# A nanobody against a Bacillus fibronectin type III domain

A lone aspartate supplies the only charged side chain at the binding site considered here, on a fibronectin type III domain-containing protein from Bacillus. It lies in a loop, next to a proline, beside a face of β-strands rich in threonine. The binder is a nanobody of 113 residues. All structures and binding outcomes described below come from computational prediction, not from experiment.

Target sequence: MVHPAHLLPSAPQNLAYTATVDSVTVTWDPVDGATSYNVYRGVDKVFSETVTTPTYTATGLSADTQLTINVTAVNAAGESPMSEIVTRTAAS

Starting nanobody: DVQLQASGGGSVQAGGSLRLSCVASQNISDLLQMGWYRQVPGSQRERVALIIKGGTSYAGSVEGRFTISRDNAKNSIYLQMNNLKPEDSAVYYCRALGYRGYWGQGTQVTVSS

Folding the sequences together gives this model.
């Protein structure tokens, strides 16, 4: 089924995360019509990865360290607004 | 589609305990998230406890009193609820996140003072 290509996707909702001492894993609700999601890291919102499932894991992090993550949904019409979650790795 | 069946609700006096169970129709090791939400009439469902990639997350109001756990062999998650308070009274829902978000039927928890 082809969605109307001129409608942008809704921003991802219900962002949640869990953490270890060196990783964080974020999940969000799937966005209707989205073909993929873009993930941006840090306060500067630097592009990190395009994923096709509604989850993202950042690894190799220092303990007790904050990482801001923004996620967008993507369809043929473009990219949604960002949804932001502030994460923190566990203390050692 | 994933079917979820929650059970274990009931009535209990404040300070008491209950254990909720949720059985999934498919292998829960393939799911991105499982967890428990609760709802009182007239309010949105609120997040209570989640399991994501082996980690857990709790709402502040239940931290230290509730424990979420999973048993992959039984395709089940559990919510151990200790030191229950009247404000914990709600319908509790199991939720799974896989290809889509899936909700179980609710189970009523009623805590009397």
């Amino acid at each position: 089924m082809v969605h109307p290509a001129h409608l942008l996707p809704s921003a991802p909702q219900n962002l949640a995360y869990t953490a270890t001492v060196d990783s964080v894993t974020v999940t969000w609700d799937p966005v209707d019509g989205a073909t993929s999601y873009n993930v941006y890291r840090g306060v500067d919102k630097v592009f990190s990865e395009t994923v096709t499932t509604p989850t993202y894991t950042a690894t190799g992090l220092s303990a007790d360290t904050q990482l801001t993550i923004n996620v967008t949904a993507v369809n043929a019409a473009g990219e949604s607004p960002m949804s932001e979650i502030v994460t923190r790795t566990a203390a050692s | 589609d994933v079917q979820l069946q929650a059970s274990g609700g009931g009535s209990v006096q404040a300070g008491g305990s209950l254990r909720l169970s949720c059985v999934a129709s498919q292998n829960i090791s393939d799911l991105l998230q499982m967890g428990w939400y609760r709802q009182v009439p007239g309010s949105q469902r609120e997040r209570v406890a989640l399991i994501i990639k082996g980690g857990t997350s709790y709402a502040g109001s239940v931290e230290g009193r509730f424990t979420i756990s999973r048993d992959n062999a039984k395709n089940s998650i559990y919510l151990q609820m200790n030191n229950l308070k009247p404000e914990d009274s709600a319908v509790y829902y199991c939720r799974a996140l896989g290809y889509r978000g899936y909700w179980g039927q609710g189970t009523q928890v009623t805590v009397s003072s």

Residues are numbered sequentially along each chain, not by an antibody scheme. In the starting model, Leu32 of the nanobody's CDR1 rests against the target's Pro54 and Thr55, and Gln33 hydrogen-bonds to target Thr27. In CDR2, Ile52 lies across the target's strands and Lys53 leans on target Thr25. In CDR3, Arg95 forms a salt bridge with the aspartate, Asp29, while Leu97 covers the target's Thr27 and Pro30.

Each round mutates the parent, meaning the best design so far, and is judged against it. Mutated residues always belong to the nanobody.

## Round 1

With Ile52 to Asn and Leu97 to Gly, predicted affinity for the target decreases. In the parent, Ile52 nestles among the target's Ala16, Tyr17, Thr18, Thr25 and Thr27, with a backbone hydrogen bond to Thr18. The variant cannot be placed reliably. Asparagine is polar and glycine has no side chain, so both mutations plausibly remove nonpolar contact.

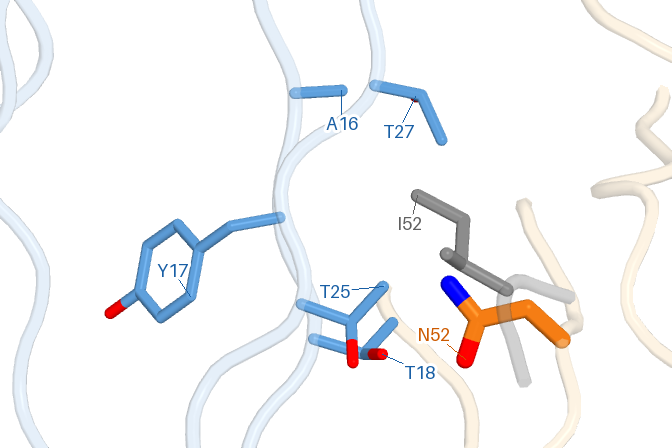
Ile52 to Asn, overlaid on the parent's pose near Ala16, Tyr17, Thr18, Thr25 and Thr27, with the old side chain gray, the new one orange and target residues blue. These views use one predicted model apiece and draw its polar contacts as dashes; some don't hold up in repeat predictions, and the text doesn't count them.

## Round 2

Combining Ser57 to Leu with Arg100 to Leu is predicted to impair binding. Ser57, in CDR2, only grazes the target's Tyr17 and Thr18, and Arg100, in CDR3, only grazes its Pro30. The variant has no dependable binding mode, a loss that such light contacts do not explain.

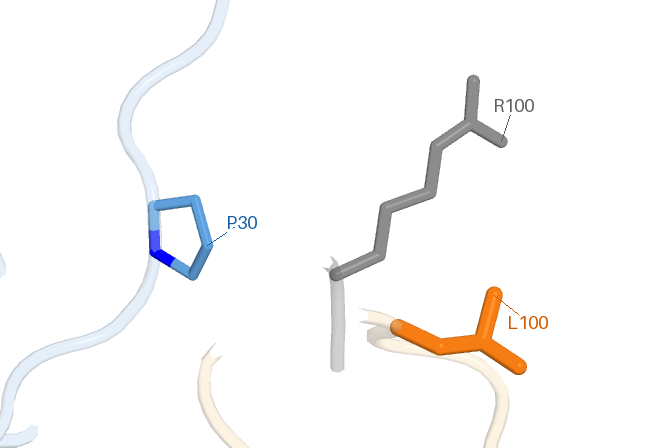
Arg100 to Leu, overlaid on the parent's pose beside target Pro30.

## Round 3

The variant carrying Gly55 to Gln, Thr56 to Ile and Arg95 to Glu has an estimated affinity lower than the parent's. The two CDR2 residues originally just brush target Thr18, whereas Arg95 pairs with target Asp29. No convincing complex emerges. Glutamate would set one negative charge against another, a likely cause, although the CDR2 mutations may contribute.

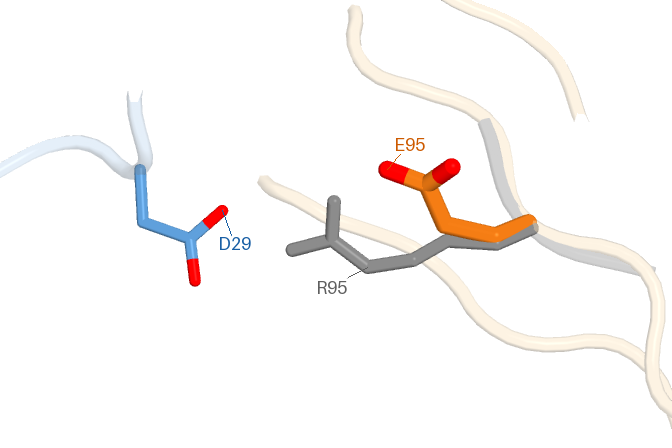
Arg95 to Glu, overlaid on the parent's pose beside target Asp29.

## Round 4

Given Ile52 to Met and Ser57 to Asp, modelled binding drops, and the nanobody's position becomes uncertain. Methionine is hydrophobic, but its long, flexible chain may fit the target's strands less snugly than isoleucine. Aspartate also brings a charge near target Tyr17 and Thr18, with no positive partner there.

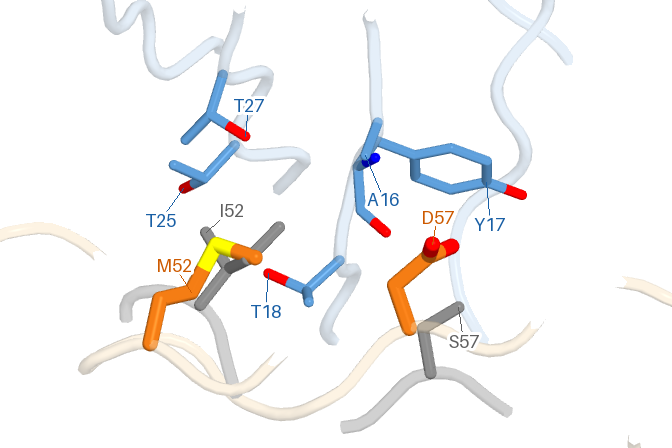
Ile52 to Met and Ser57 to Asp, with target Ala16, Tyr17, Thr18, Thr25 and Thr27.

## Round 5

With Arg95 to Pro and Leu97 to Ile in place, binding is expected to be weaker than for the parent. The model settles on no clear arrangement. Proline cannot replace the salt bridge to target Asp29 and may distort CDR3, so the milder change over target Thr27 and Pro30 cannot be judged separately.

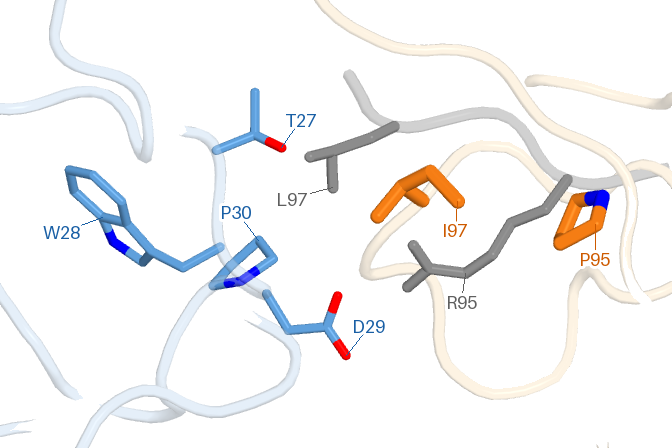
Arg95 to Pro and Leu97 to Ile, overlaid on the parent's pose near target Thr27, Trp28, Asp29 and Pro30.

## Round 6

On mutating Leu32 to Ile and Lys53 to Asn, predicted affinity increases. Ile32 keeps leucine's contacts with the target's Pro54 and Thr55. Asn53 still lies against target Thr25 but now hydrogen-bonds to it too, and Leu97 gains contact with target Pro54. A short amide seems well suited to a threonine hydroxyl, though the mutations are not tested apart. Both pass into the new parent.

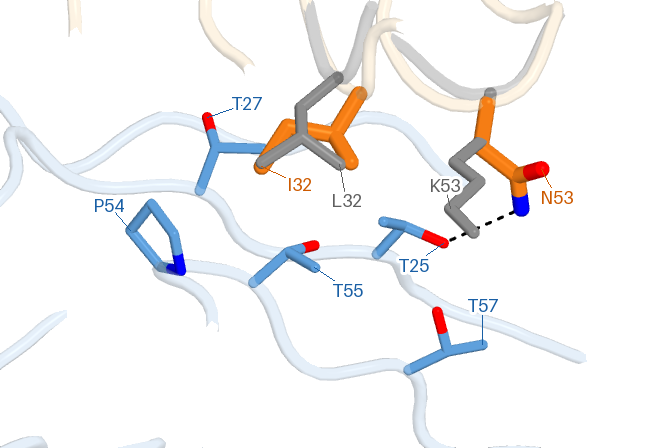
Leu32 to Ile and Lys53 to Asn, with target Thr25, Thr27, Pro54, Thr55 and Thr57.

## Round 7

Ile52 to His together with Arg95 to Glu is expected to impair binding severely. No trustworthy pose remains. A polar ring replaces the aliphatic group on the target's strands, while the charge facing target Asp29 is reversed. Either could account for the loss.

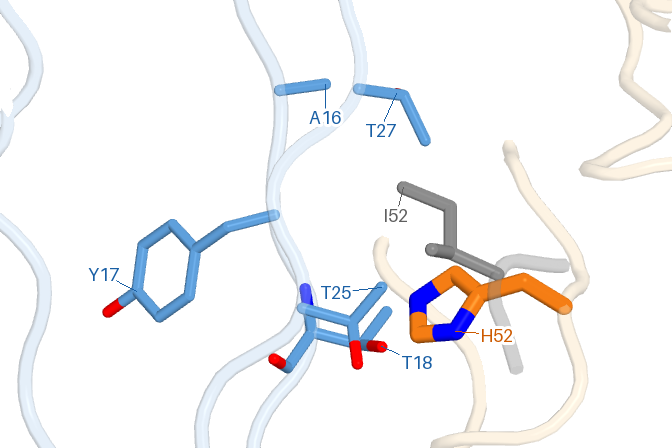
Ile52 to His, overlaid on the parent's pose near target Ala16, Tyr17, Thr18, Thr25 and Thr27.

## Round 8

For Ile32 to Leu with Leu97 to Arg, estimated affinity is far lower than the parent's. The variant lacks a well-defined placement. Leucine at 32 has already sat against the target's Pro54 and Thr55, so suspicion falls on Arg97, which puts a long, charged chain where leucine covered target Thr27, Pro30 and Pro54.

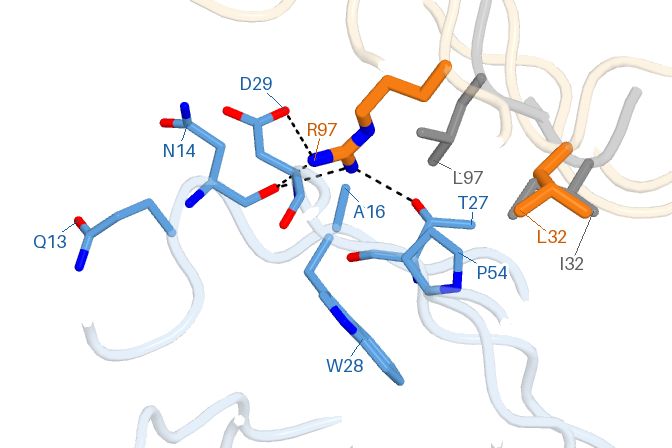
Ile32 to Leu and Leu97 to Arg, with target residues including Thr27, Trp28, Asp29 and Pro54.

## Round 9

Given Gln33 to Asp and Ile52 to Arg, computed binding drops sharply, leaving no credible complex. Aspartate is shorter than glutamine and may not reach its hydrogen-bond partner, target Thr27. Arginine would bring bulk and charge to the uncharged patch that Ile52 occupies.

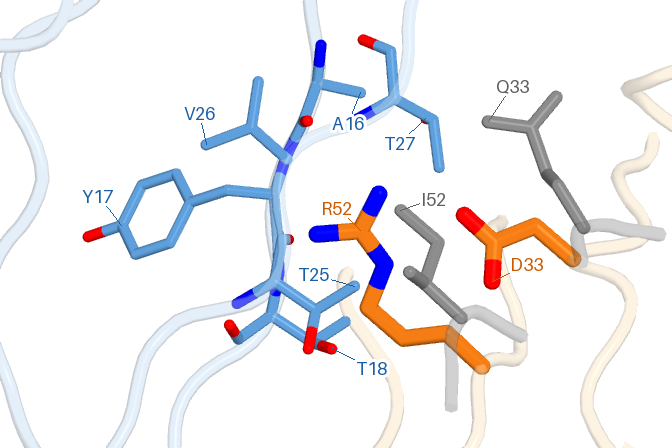
Gln33 to Asp and Ile52 to Arg, overlaid on the parent's pose near target Ala16, Tyr17, Thr18, Thr25 and Thr27.

## Round 10

With Ile52 to Leu and Arg95 to Ala in place, predicted binding is much weaker than for the parent. The nanobody's orientation is unresolved. Alanine removes the salt bridge to target Asp29 without adding repulsion, which hints that the bridge itself matters. However, leucine branches differently from isoleucine and may also sit poorly on the target's strands.

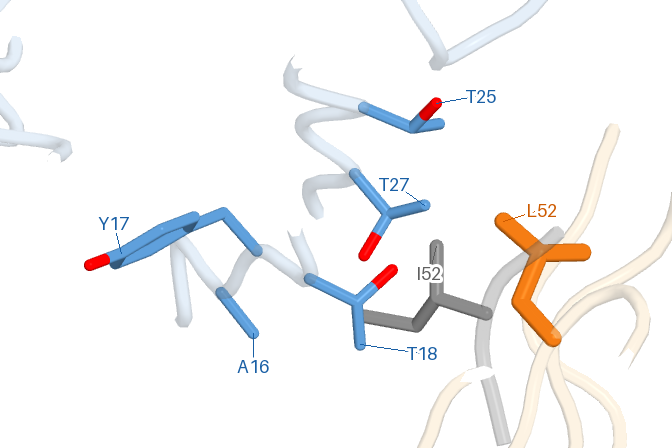
Ile52 to Leu, overlaid on the parent's pose near target Ala16, Tyr17, Thr18, Thr25 and Thr27.

## Round 11

After Arg95 to Asn and Gly101 to Thr, expected affinity decreases greatly, and no reliable pose is found. Gly101, in CDR3, only skims target Pro30 in the parent. The likelier cause is Asn95, which is too short and neutral to reproduce arginine's pairing with target Asp29.

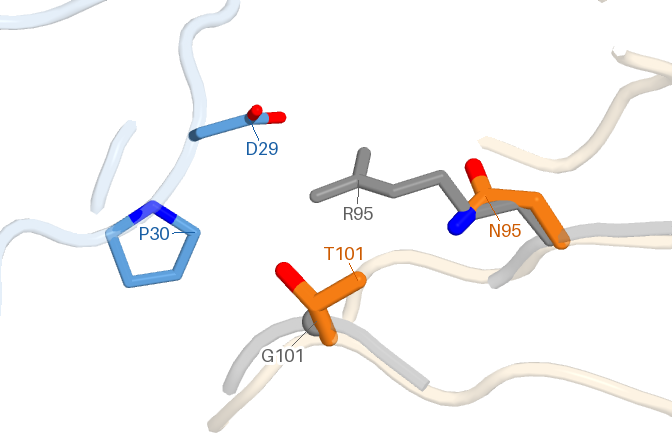
Arg95 to Asn and Gly101 to Thr, with target Asp29 and Pro30.

## Round 12

Ile32 to Leu combined with Leu97 to Asp is predicted to do great harm to binding. The geometry of the complex is left in doubt. Aspartate would place a negative charge against the target's prolines and near its Asp29. Together with round 8, this suggests that position 97 tolerates neither charge.

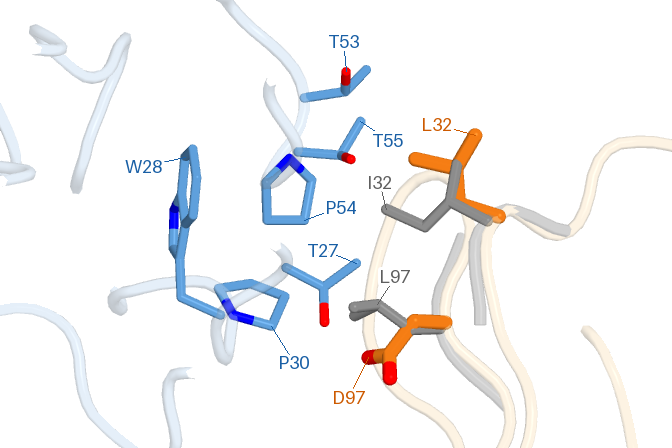
Ile32 to Leu and Leu97 to Asp, overlaid on the parent's pose near target Thr27, Pro30, Pro54 and Thr55.

## Round 13

The variant with Ile52 to Phe, Leu97 to Gly and Gly101 to Arg has an estimated affinity far below the parent's. It cannot be positioned with any certainty. Phenylalanine may crowd the target's strands, glycine gives up leucine's nonpolar contacts, and arginine adds bulk near target Pro30. Their effects cannot be separated.

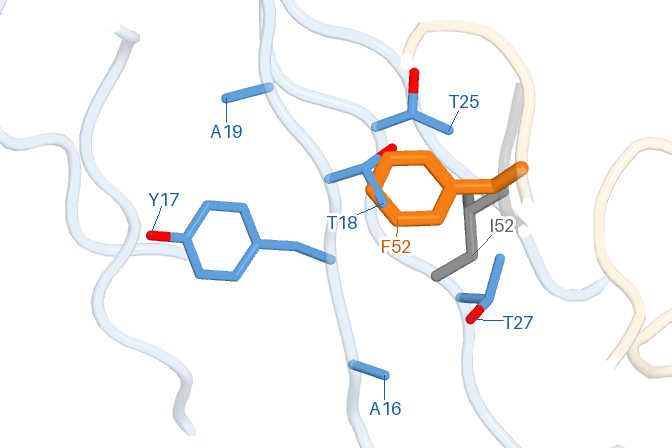
Ile52 to Phe, overlaid on the parent's pose near target Ala16, Tyr17, Thr18, Thr25 and Thr27.

## Round 14

Given Tyr99 to Asn and Gly101 to Val, both in CDR3, modelled binding rises substantially. Asn99, like the tyrosine, makes only glancing contact with target Pro30, but Val101 now presses against target Asp29, a contact glycine lacked. The framework residues Tyr37 and Arg47 both gain hydrogen bonds to target Asn14, while Leu97 leaves target Pro54.

Valine may fill a gap and let the nanobody settle differently, though Asn99 could share the credit. The unfavorable variants with threonine or arginine at 101 also lost Arg95 or Leu97, so they say little about this position. Both mutations are carried forward.

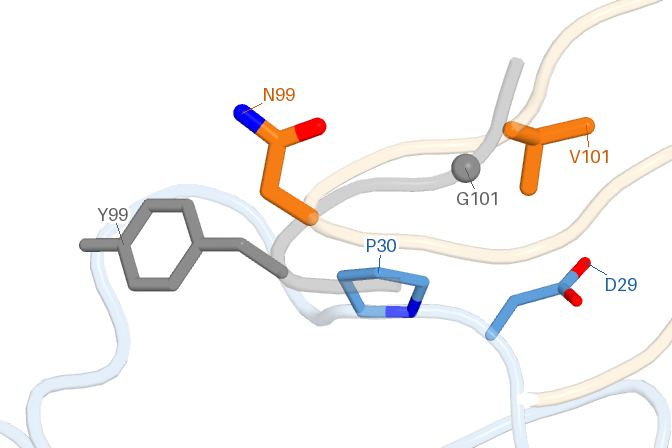
Tyr99 to Asn and Gly101 to Val, with target Asp29 and Pro30.

## Round 15

With Ser57 to Asn and Arg95 to Val in place, binding is predicted to be much weaker than for the parent. No firm pose survives. Ser57 has only a marginal hold on the target's Tyr17 and Thr18, so the more plausible cause is valine's inability to pair with target Asp29.

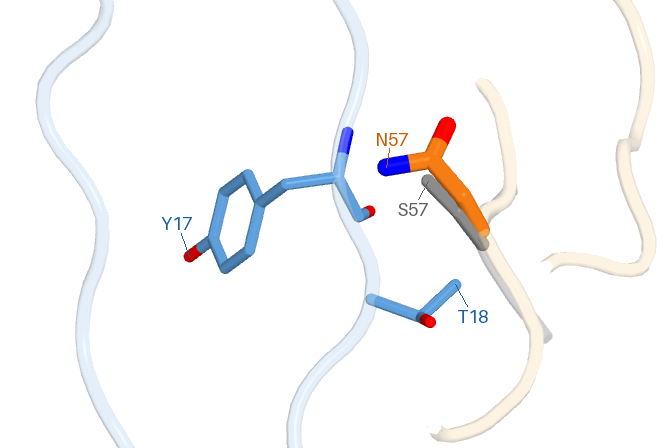
Ser57 to Asn, overlaid on the parent's pose beside target Tyr17 and Thr18.

## Round 16

With Gln33 to Thr and Gly98 to Asp, computed affinity decreases steeply. Here the complex can still be inspected. Thr33 loses glutamine's hydrogen bond to target Thr27 and makes no consistent contact. Ile32, which in this parent also reaches Thr27, loses that contact, although Leu97 regains target Pro54. Asp98, in CDR3, only brushes Pro54, as glycine did. The loosened hold on Thr27 is the likeliest explanation.

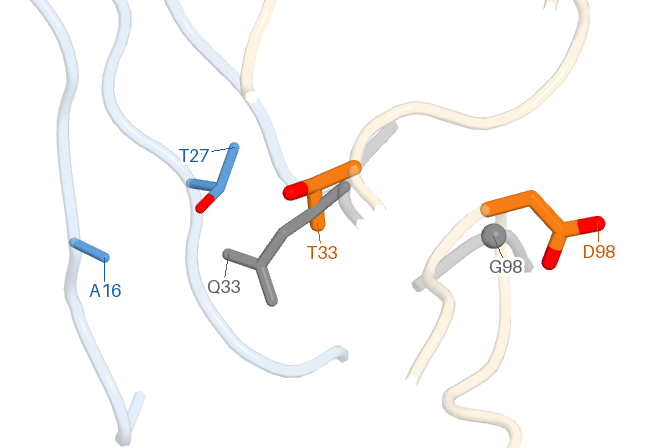
Gln33 to Thr and Gly98 to Asp, with target Ala16 and Thr27.

## Round 17

Ile32 to Leu together with Ser57 to Asn is predicted to improve binding. Asn57 turns serine's faint contact into a hydrogen bond to the backbone of target Tyr17. Leu32 keeps the target's Pro54 and Thr55 but gives up its Thr27, which Leu97 now contacts.

An amide may reach that backbone better than serine, and match it better than the leucine or aspartate tried earlier. The result also suggests that the losses in rounds 8, 12 and 15 stem from positions 97 and 95. This variant becomes the parent.

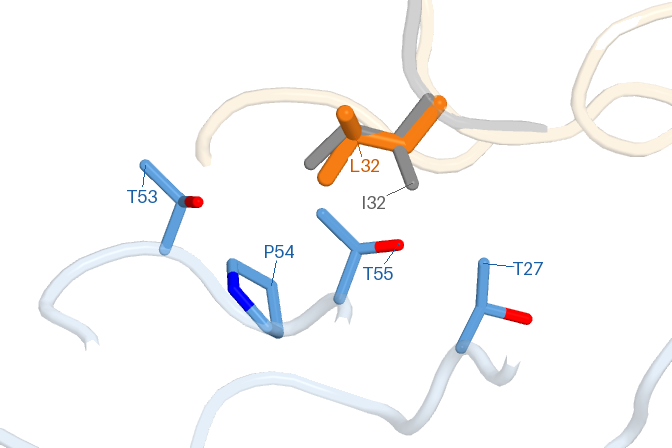
Ile32 to Leu, with target Thr27, Thr53, Pro54 and Thr55.

## Round 18

For Met34 to Ile, Gly98 to Asp and Arg100 to Asn, estimated affinity is higher than the parent's. Residue 34, in CDR1, has no lasting target contact before or after. Asp98 lightly touches target Pro54 as well as Pro30, and Asn100 stays at the fringe of Pro30. These contacts do not explain the gain. The tolerance of Asp98 does, however, point to Thr33 as the problem in round 16. All three mutations are kept.

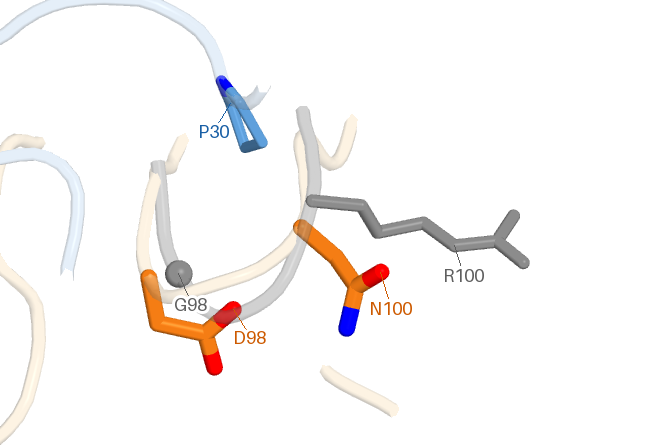
Gly98 to Asp and Arg100 to Asn, beside target Pro30.

## Round 19

Given Ile52 to Leu and Leu97 to Trp, predicted binding drops heavily, and the complex is no longer well defined. Tryptophan may be too large for leucine's place against target Pro30, and Leu52 may fit the target's strands less well. Hydrophobicity alone appears insufficient.

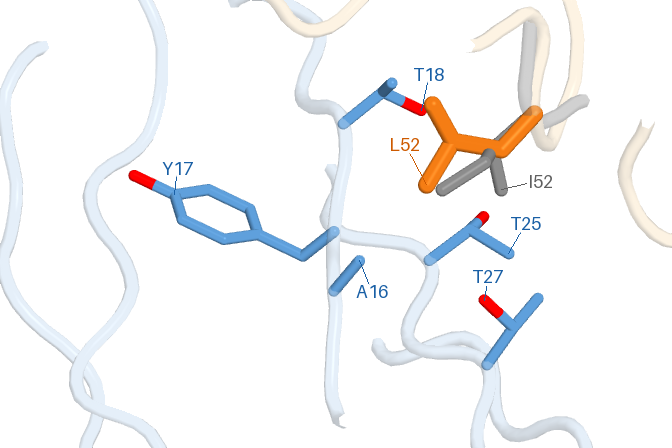
Ile52 to Leu, overlaid on the parent's pose near target Ala16, Tyr17, Thr18, Thr25 and Thr27.

## The resulting design and what the target favors

The best design is that of round 18, with a confidently modelled interface and predicted binding far stronger than at the start. It carries Met34 to Ile, Lys53 to Asn, Ser57 to Asn, Gly98 to Asp, Tyr99 to Asn, Arg100 to Asn and Gly101 to Val.

Final nanobody: DVQLQASGGGSVQAGGSLRLSCVASQNISDLLQIGWYRQVPGSQRERVALIINGGTNYAGSVEGRFTISRDNAKNSIYLQMNNLKPEDSAVYYCRALDNNVYWGQGTQVTVSS

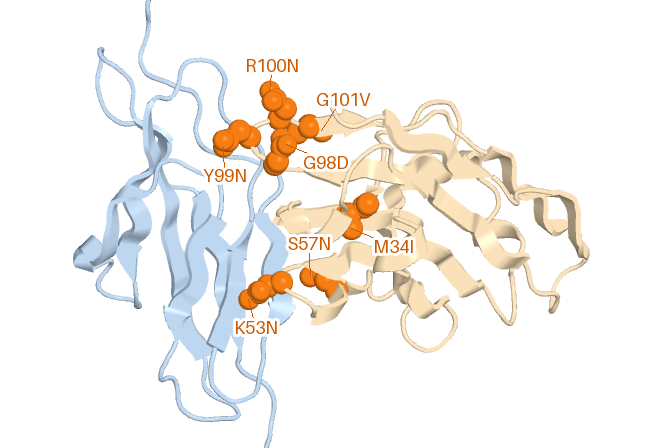
The final complex, with the target pale blue, the nanobody pale orange and side chains that differ from the start as orange spheres.

The predictions favor keeping a core of Ile52 on the target's strands, Arg95 paired with target Asp29, Leu97 against target Pro30, and Gln33 hydrogen-bonded to target Thr27. Every variant altering one of these fares worse, although each also carries another mutation, so individual contributions remain inferred.

Around this core, they favor neutral hydrogen-bonding groups: Asn53 for target Thr25, Asn57 for the backbone of target Tyr17, and framework Tyr37 for target Asn14. Modest aliphatic side chains suit the target's loops, with leucine or isoleucine at 32 against Pro54 and Thr55, and valine at 101 against Asp29 and Pro30. Positions 98 to 100 accept small polar or acidic residues.

The changes to avoid, on these predictions, are removing or reversing the positive charge at 95, shortening the side chain at 33, and putting charge, aromatic bulk or a very different shape at 52 or 97.